# Fitting an antibody to a glycine reductase complex protein

How can a binder cover greasy side chains when charged ones lie among them? This largely helical site on a glycine reductase complex protein from Vescimonas mixes tyrosine, isoleucine and leucine with arginines and acids, which are costly to bury without polar partners.

Target sequence: MYLIVTNNPMAAKEFAGQGEVRLYPEDTYREILVRARDLVYIGHRLCNHPLYGSLRPHETPYRTVVLSDRPQTPDEEECLIMSEAITRIDTFTPPDRAKMPQRILEDYQMIDCSLVRNTFAF

Starting antibody Fv: VH: QVQLVQSGAEVKKPGASVKVSCETSGYTFTSYFLSWVRQAPGHGLEWMGWIYPDNGVTNYAQKLQGRVTMTTDTSTSTAYMELRSLRSDDTAVYYCARHSEDDLSLAYWGQGTLVTVSS VL: DIQMTQSPSSVSASVGDRVTITCRASQGIYNFLAWFQHKPGKAPKLLIYAASKLQSGVPSRFSGSGSGTDFTLTISSLQPEDFATYYCQQLIPGSLTFGQGTRLEIK

Backbone model:
């Protein structure tokens, strides 16, 4: 079972069977990364890459981070991955979700789900 | 405006316990780690431990493990540090400090609480 | 725990001098390092985070450098208000140990 931190309501619905979903629909993607980083800092294992391996991670307003459901000893390398991800995203201007049509937001929600789905190995 | 306001100075005898409070305001209390740091006279800064108020997870400095307890009361946005079995070398100024949004650096500090342990 | 060793233990300098203070970690800590200024009777003040990033409101004469195990705090032109004790702190989640401090005194 997993702990899933997301601002994407479509991901919260699709992945509800995979564990605890913490949906923060008003959060920016940066705020989602900060929440996930702090959970990694207390010992949750990082189960997907926080930027999905994307060259342009700022093009979507949505972010979903998958963690182990229980903390253990913090992993130094995963802490670094989270720290570096936030530093990298800070080099970009984030998208303004308030200026995007609902259809476009739904497309980005669907893309976010597709990028996360492989995490659950099935 | 982030503020951390600590309880007043205390005088204790060896073997007693002390509980220092840190009342916070100006931010979402549950969203940030909070550390306790002390400085004994003539010594440097010593990190004592942290608490993550969202779920109460703590991490204590190895030398204090078993003697220190850090807790929070989210209804009052207040953190507490209790140090038990006090010794004269626990005489120090005790600080609470809130971690930064950007990393684990200690961006905001309380005013300090002097705890004196004397026989 | 990760041990942090600062050098020198104290330094005497004059206003206008360039001062460097070093900090060495007992193991690699990437850029997980902060620098603090501490004056008697006041709370410590964060100067530098992530080894090299200047905290908001801190004068640009302060700078930090390094990664891995070796780190440096530099004050490019010392001002009267800079006489204080300086601490590094390693920030690897787990134990957040301070260096022993470097006292910067007026010459």
């Amino acid at each position: 079972m997993y702990l899933i931190v997301t601002n994407n309501p479509m991901a919260a619905k699709e992945f509800a069977g995979q564990g605890e979903v913490r949906l923060y629909p008003e959060d920016t993607y940066r705020e989602i990364l900060v929440r996930a980083r702090d959970l990694v800092y207390i010992g949750h294992r990082l189960c997907n890459h926080p930027l999905y391996g994307s060259l342009r991670p700022h093009e979507t307003p949505y972010r979903t981070v998958v963690l182990s459901d229980r903390p253990q000893t913090p992993d130094e390398e995963e802490c670094l991955i989270m720290s570096e991800a936030i530093t990298r995203i800070d080099t970009f201007t984030p998208p303004d979700r308030a200026k995007m049509p609902q259809r476009i937001l739904e497309d980005y929600q669907m893309i976010d789900c597709s990028l996360v789905r492989n995490t659950f190995a099935f | 405006q982030v503020q951390l306001v600590q309880s007043g100075a205390e005088v204790k005898k060896p073997g007693a316990s002390v509980k220092v409070s840190c009342e916070t305001s100006g931010y979402t209390f549950t969203s940030y780690f909070l550390s306790w740091v002390r400085q004994a006279p003539g010594h440097g800064l010593e990190w004592m431990g942290w608490i993550y108020p969202d779920n109460g997870v703590t991490n204590y400095a190895q030398k204090l493990q078993g003697r220190v307890t850090m807790t929070t009361d989210t209804s009052t946005s207040t953190a507490y540090m209790e140090l038990r079995s006090l010794r004269s070398d626990d005489t120090a100024v005790y600080y609470c400090a809130r971690h930064s949004e950007d990393d684990l650096s200690l961006a905001y500090w309380g005013q300090g609480t002097l705890v004196t342990v004397s026989s | 725990d990760i041990q942090m060793t600062q050098s020198p233990s104290s330094v005497s300098a004059s206003v206008g001098d360039r001062v460097t203070i070093t900090c060495r970690a007992s193991q690699g800590i990437y850029n997980f390092l902060a620098w603090f200024q501490h004056k008697p009777g006041k709370a410590p003040k964060l100067l530098i985070y992530a080894a090299s990033k200047l905290q908001s409101g801190v004068p640009s004469r302060f700078s930090g450098s390094g990664s891995g195990t070796d780190f440096t705090l530099t004050i490019s032109s010392l001002q009267p208000e800079d006489f204080a004790t300086y601490y590094c702190q390693q920030l690897i989640p787990g134990s957040l140990t301070f260096g022993q401090g470097t006292r910067l005194e007026i010459k």

All structures and binding outcomes here are predictions, with no laboratory measurement behind them. Numbering is sequential along each chain. Antibody residues are marked heavy or light, and unmarked residues belong to the target. Each variant edits the template, the best design so far.

## Heavy p.Phe33Thr

Problem: Heavy Phe33 in CDR-H1 rests against target Asp38, Tyr41 and Ile42. What happens with threonine?

Solution: By the model, this variant is far less likely to bind. No reliable pose emerges, but threonine is probably too small to cover the ring's patch.

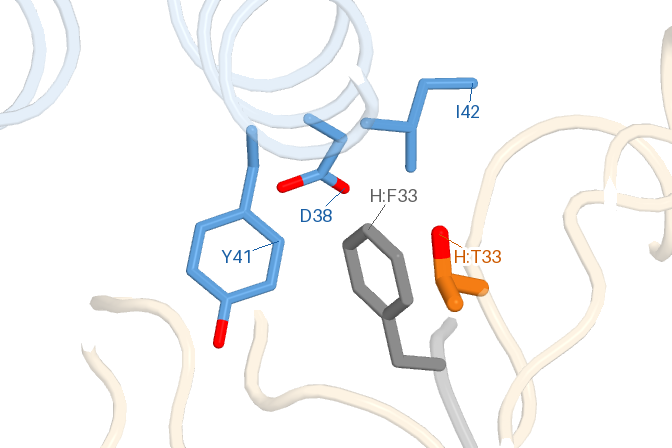
Heavy p.Phe33Thr, with the old side chain gray, the new one orange, and target Asp38, Tyr41 and Ile42 blue. Dashes in these pictures mark polar contacts in a single prediction; the text counts only contacts that most of the models share.

## Light p.Pro93Asp

Problem: Light Pro93 in CDR-L3 lies against Tyr41 and Cys79. How does aspartate fare?

Solution: It is far inferior by the score, and its placement is uncertain. Trading a compact, rigid ring for a charge plausibly spoils a nonpolar contact.

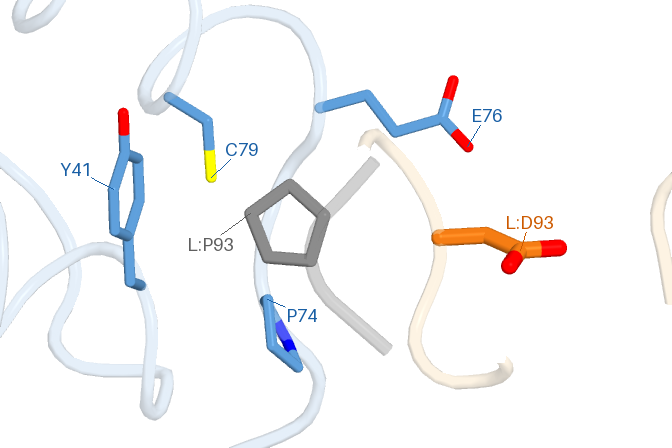
Light p.Pro93Asp laid onto the template's pose, with Tyr41, Pro74, Glu76 and Cys79.

## Heavy p.Asn55Leu

Problem: Heavy Asn55 in CDR-H2 only grazes Ile42. What does leucine do?

Solution: Binding becomes more likely, by the model, and this variant becomes the template. Leucine brushes Arg22, Leu39 and Ile42, while light Tyr30 gains contact with Glu76. A nonpolar side chain may suit this edge, though its contacts are faint.

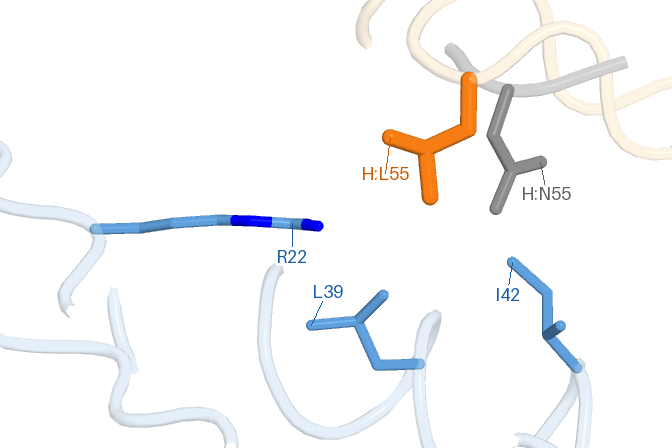
Heavy p.Asn55Leu with Arg22, Leu39 and Ile42.

## Light p.Pro93Leu

Problem: Light Pro93 now meets Tyr41, Pro74 and Cys79. How does leucine, also nonpolar, compare?

Solution: The model makes it far less likely to bind and finds no dependable pose. Proline's shape or backbone restraint seems to matter beyond hydrophobicity.

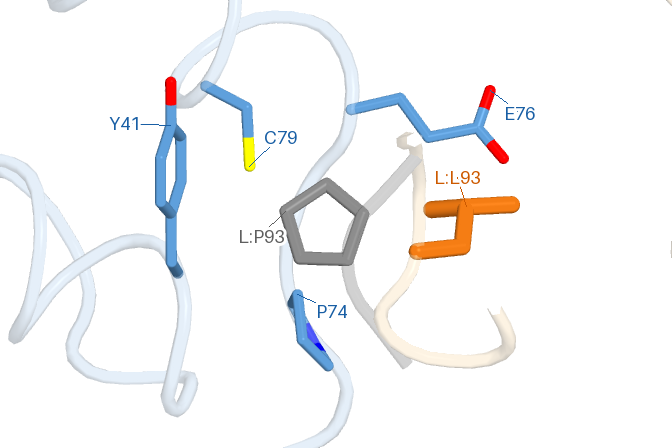
Light p.Pro93Leu laid onto the template's pose, with Tyr41, Pro74, Glu76 and Cys79.

## Light p.Ile92Leu

Problem: Light Ile92 in CDR-L3 leans on Glu76. What follows from swapping in its isomer, leucine?

Solution: The variant is superior by the score and becomes the template. Leucine still touches Glu76, and light Phe32 gains contact with Tyr41. Moving the branch outward may let neighbouring side chains settle.

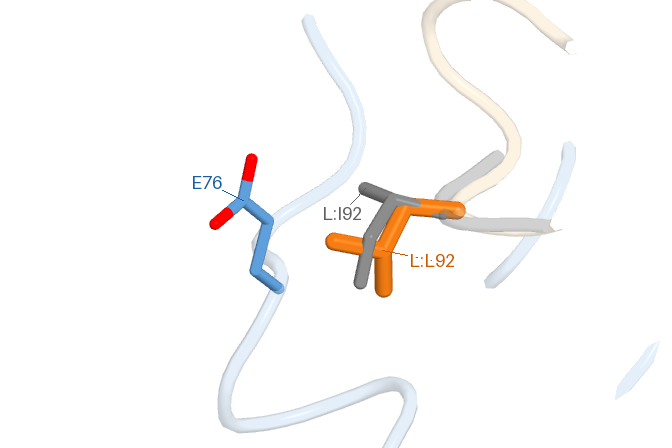
Light p.Ile92Leu with Glu76.

## Light p.Phe32Leu

Problem: Light Phe32 in CDR-L1 covers Tyr41, Cys79 and Leu80. What happens with leucine?

Solution: Binding is far less likely, by the model. Leucine exchanges those partners for Ser83, heavy Phe33 loses Tyr41, and heavy Glu101 loses its salt bridge to Arg30. The broad ring probably helps seat both chains.

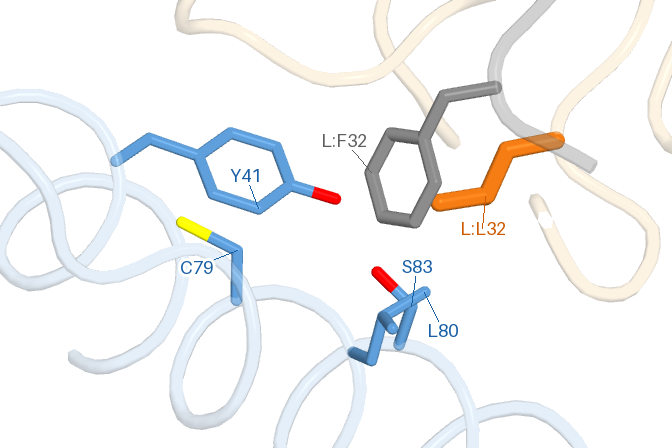
Light p.Phe32Leu with Tyr41, Cys79, Leu80 and Ser83.

## Light p.Tyr30His

Problem: Light Tyr30 in CDR-L1 lies across Glu76 and Leu80. How does histidine compare?

Solution: By the score, it is inferior. Histidine keeps Leu80 but loses Glu76, suggesting that a smaller, more polar ring covers this helix less well.

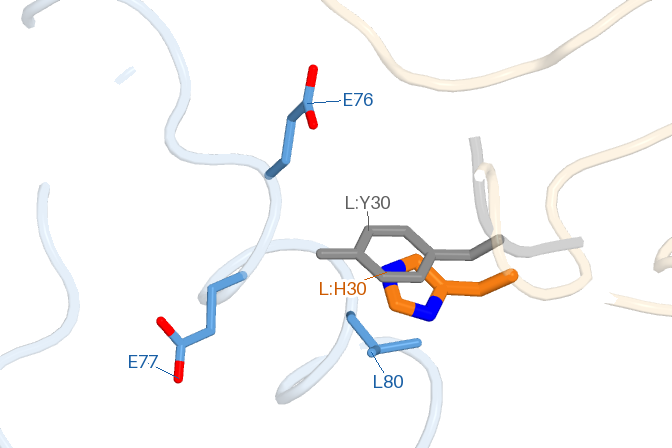
Light p.Tyr30His with Glu76, Glu77 and Leu80.

## Heavy p.Tyr52Trp

Problem: Heavy Tyr52 in CDR-H2 contacts Asp38 and Ile42. What does the larger tryptophan change?

Solution: The variant is about level by the score, so the template stays. Tryptophan adds Leu39 and heavy Asp102 gains a salt bridge to Arg30, but light Phe32 loses Tyr41. These changes may cancel.

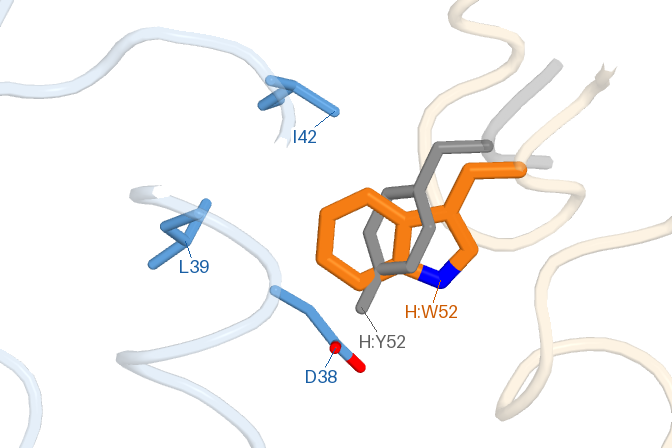
Heavy p.Tyr52Trp with Asp38, Leu39 and Ile42.

## Light p.Tyr30Asn

Problem: What if asparagine replaces light Tyr30 against Glu76 and Leu80?

Solution: The result is far inferior by the score. Asparagine retains Leu80 and hydrogen-bonds to Glu84, but the Glu76 contact and heavy Glu101's bridge to Arg30 disappear. The new bond apparently cannot repay the lost ring.

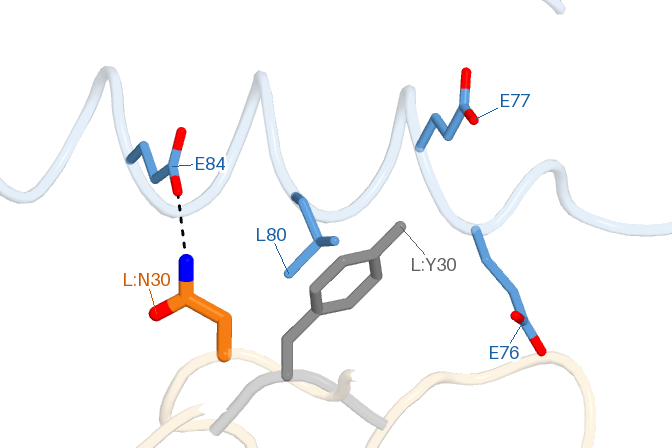
Light p.Tyr30Asn with Glu76, Glu77, Leu80 and Glu84.

## Light p.Leu91His

Problem: Light Leu91 in CDR-L3 has no consistent target partner. What does histidine do here?

Solution: This variant is more likely to bind, by the model, and becomes the template. Histidine makes a backbone hydrogen bond with Tyr41. Heavy Trp50 gains Tyr41, heavy Glu101 gains Val34, and heavy Asp102 bridges to Arg30, while heavy Val57 loses Ile42 and light Phe32 loses Tyr41. The added bond may reseat the loops around Tyr41.

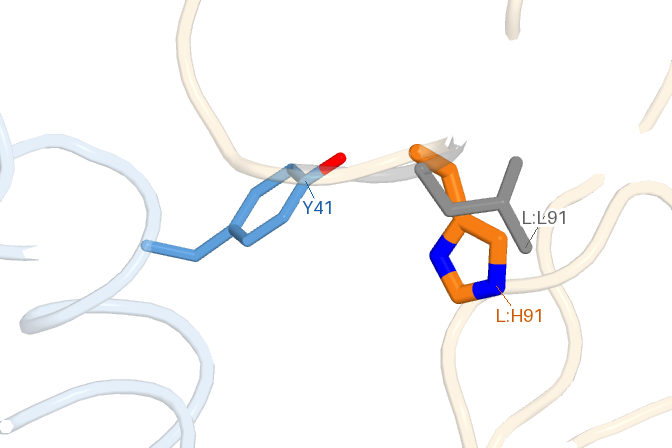
Light p.Leu91His with Tyr41.

## Light p.Pro93Tyr

Problem: Light Pro93 still meets Tyr41, Pro74 and Cys79. How does tyrosine fare?

Solution: By the score, it is far inferior. Tyrosine touches Pro74 and Glu76, hydrogen-bonding to the latter, but leaves Tyr41 and Cys79. Heavy Trp50 also loses Tyr41. The bulky ring probably cannot occupy proline's niche.

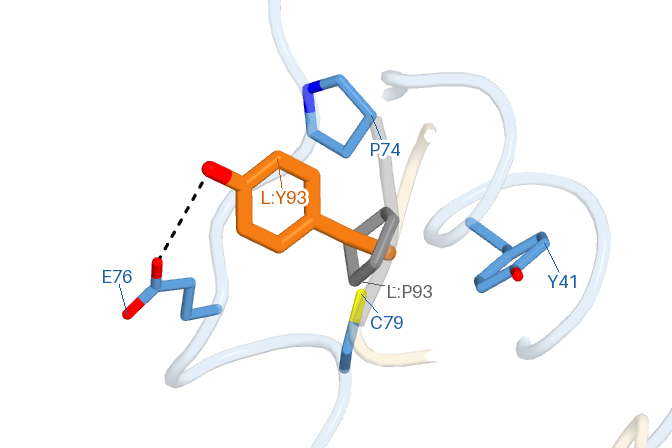
Light p.Pro93Tyr with Tyr41, Pro74, Glu76 and Cys79.

## Heavy p.Phe33Met

Problem: What happens when methionine replaces heavy Phe33 against Asp38, Tyr41 and Ile42?

Solution: The model rates binding less likely. Methionine holds Tyr41 and Ile42, but both it and heavy Tyr52 lose Asp38. Heavy Asp54 gains a salt bridge to Arg22, yet a flexible chain seems only a partial substitute for the flat ring.

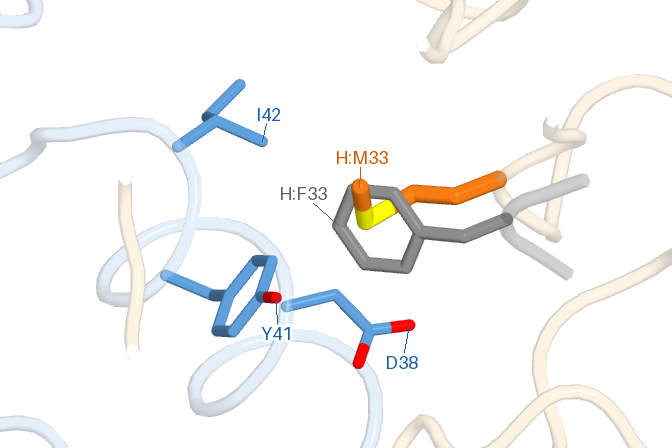
Heavy p.Phe33Met with Asp38, Tyr41 and Ile42.

## Light p.Tyr30Leu

Problem: Light Tyr30 spans Glu76 and Leu80. How does an aliphatic leucine compare?

Solution: It proves inferior by the score. Leucine keeps both partners and adds Glu77, so its own contacts do not explain the result. The loss of light Gln27's hydrogen bond to Glu76 may contribute.

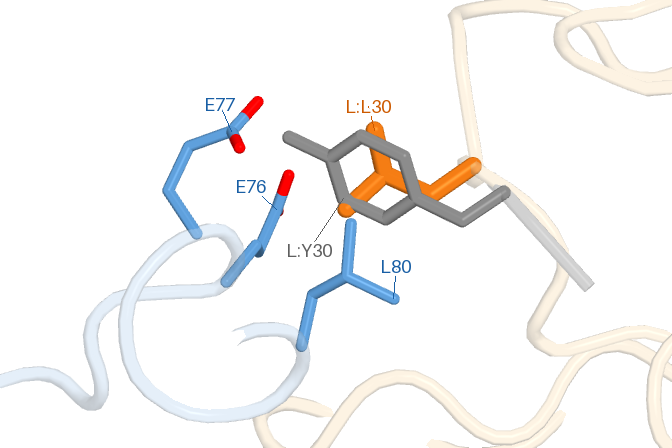
Light p.Tyr30Leu with Glu76, Glu77 and Leu80.

## Light p.Leu96Ile

Problem: Light Leu96 in CDR-L3 just skims Tyr41. What does isoleucine change?

Solution: Binding is about equally likely, by the model, and the template stays. Isoleucine also only skims Tyr41. Despite contacts gained elsewhere, branching probably matters little at so marginal a contact.

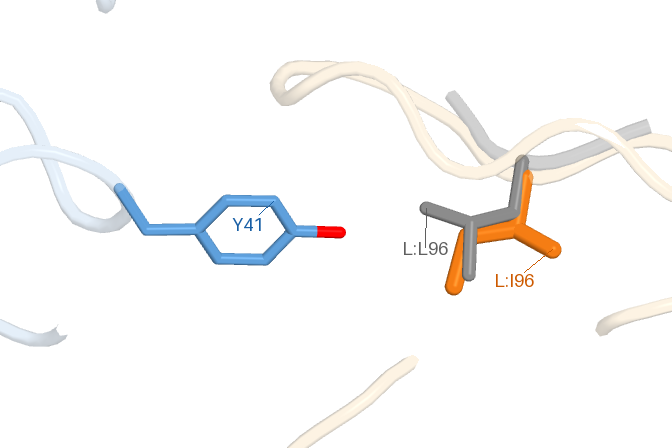
Light p.Leu96Ile with Tyr41.

## Light p.Tyr30Arg

Problem: Light Tyr30 touches Leu80 and the acidic Glu76. What does positively charged arginine do?

Solution: The variant is less likely to bind, by the model. Arginine leaves both partners for a salt bridge with Glu84, and heavy Tyr52 loses its hydrogen bond to Asp38. Charge pairing appears worth less here than tyrosine's fit.

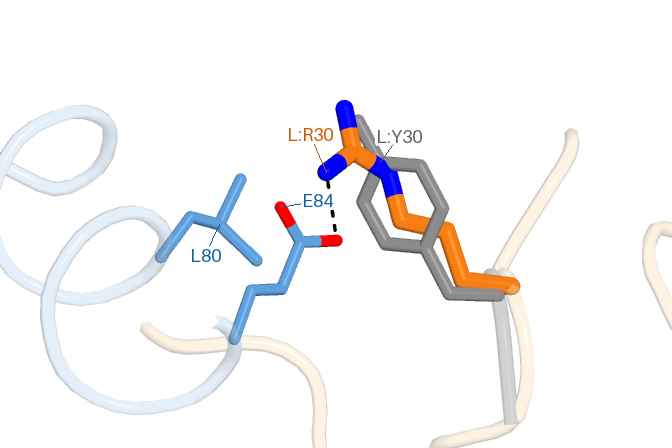
Light p.Tyr30Arg with Leu80 and Glu84, the template laid onto the variant's pose.

## Heavy p.Phe33Pro

Problem: What follows when proline replaces heavy Phe33 beside Asp38, Tyr41 and Ile42?

Solution: The score marks it far inferior. Proline merely grazes Ile42, the antibody shifts, heavy Tyr52 loses Asp38, and heavy Trp50 moves from Tyr41 to Pro74. Removing the aromatic ring while constraining the backbone probably unseats this patch.

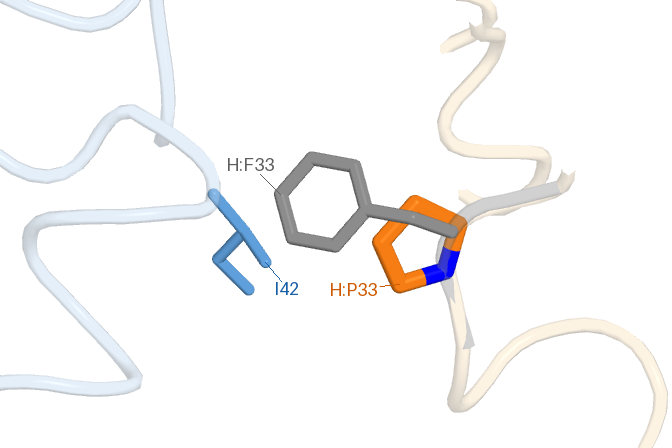
Heavy p.Phe33Pro with Ile42, the template laid onto the variant's pose.

## What this target wants

The best design carries heavy p.Asn55Leu and light p.Leu91His/p.Ile92Leu. By the model, it is far more likely to bind than the start, and its interface is confidently predicted.

Final sequence: VH: QVQLVQSGAEVKKPGASVKVSCETSGYTFTSYFLSWVRQAPGHGLEWMGWIYPDLGVTNYAQKLQGRVTMTTDTSTSTAYMELRSLRSDDTAVYYCARHSEDDLSLAYWGQGTLVTVSS VL: DIQMTQSPSSVSASVGDRVTITCRASQGIYNFLAWFQHKPGKAPKLLIYAASKLQSGVPSRFSGSGSGTDFTLTISSLQPEDFATYYCQQHLPGSLTFGQGTRLEIK

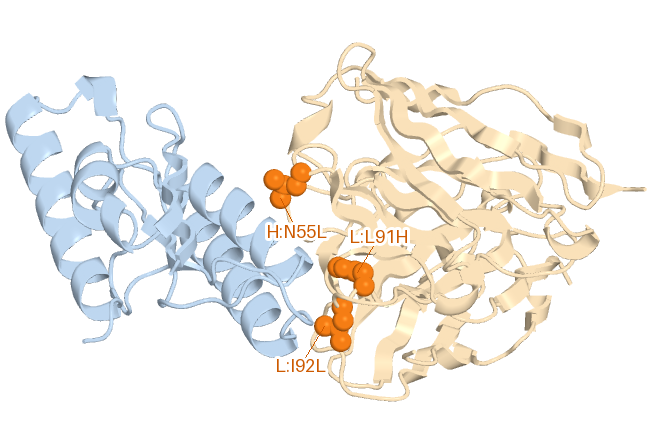
The final complex, with the target pale blue, the antibody pale orange and the edited side chains as orange spheres.

The predictions favor surrounding target Tyr41 with heavy Phe33, heavy Trp50, heavy Leu104 and a compact light Pro93, plus a backbone hydrogen bond involving light His91. They favor large aromatics on either side: light Tyr30 and light Phe32 over Leu80, and tyrosine or tryptophan at heavy 52 over Asp38 and Ile42. Leucine suits heavy 55 and light 92. Heavy Glu101 and heavy Asp102 pair with Arg30, although no variant tests them.

The predictions disfavor replacing light Pro93 or giving up the rings of heavy Phe33, light Tyr30 and light Phe32, even where the replacement gains a hydrogen bond or salt bridge.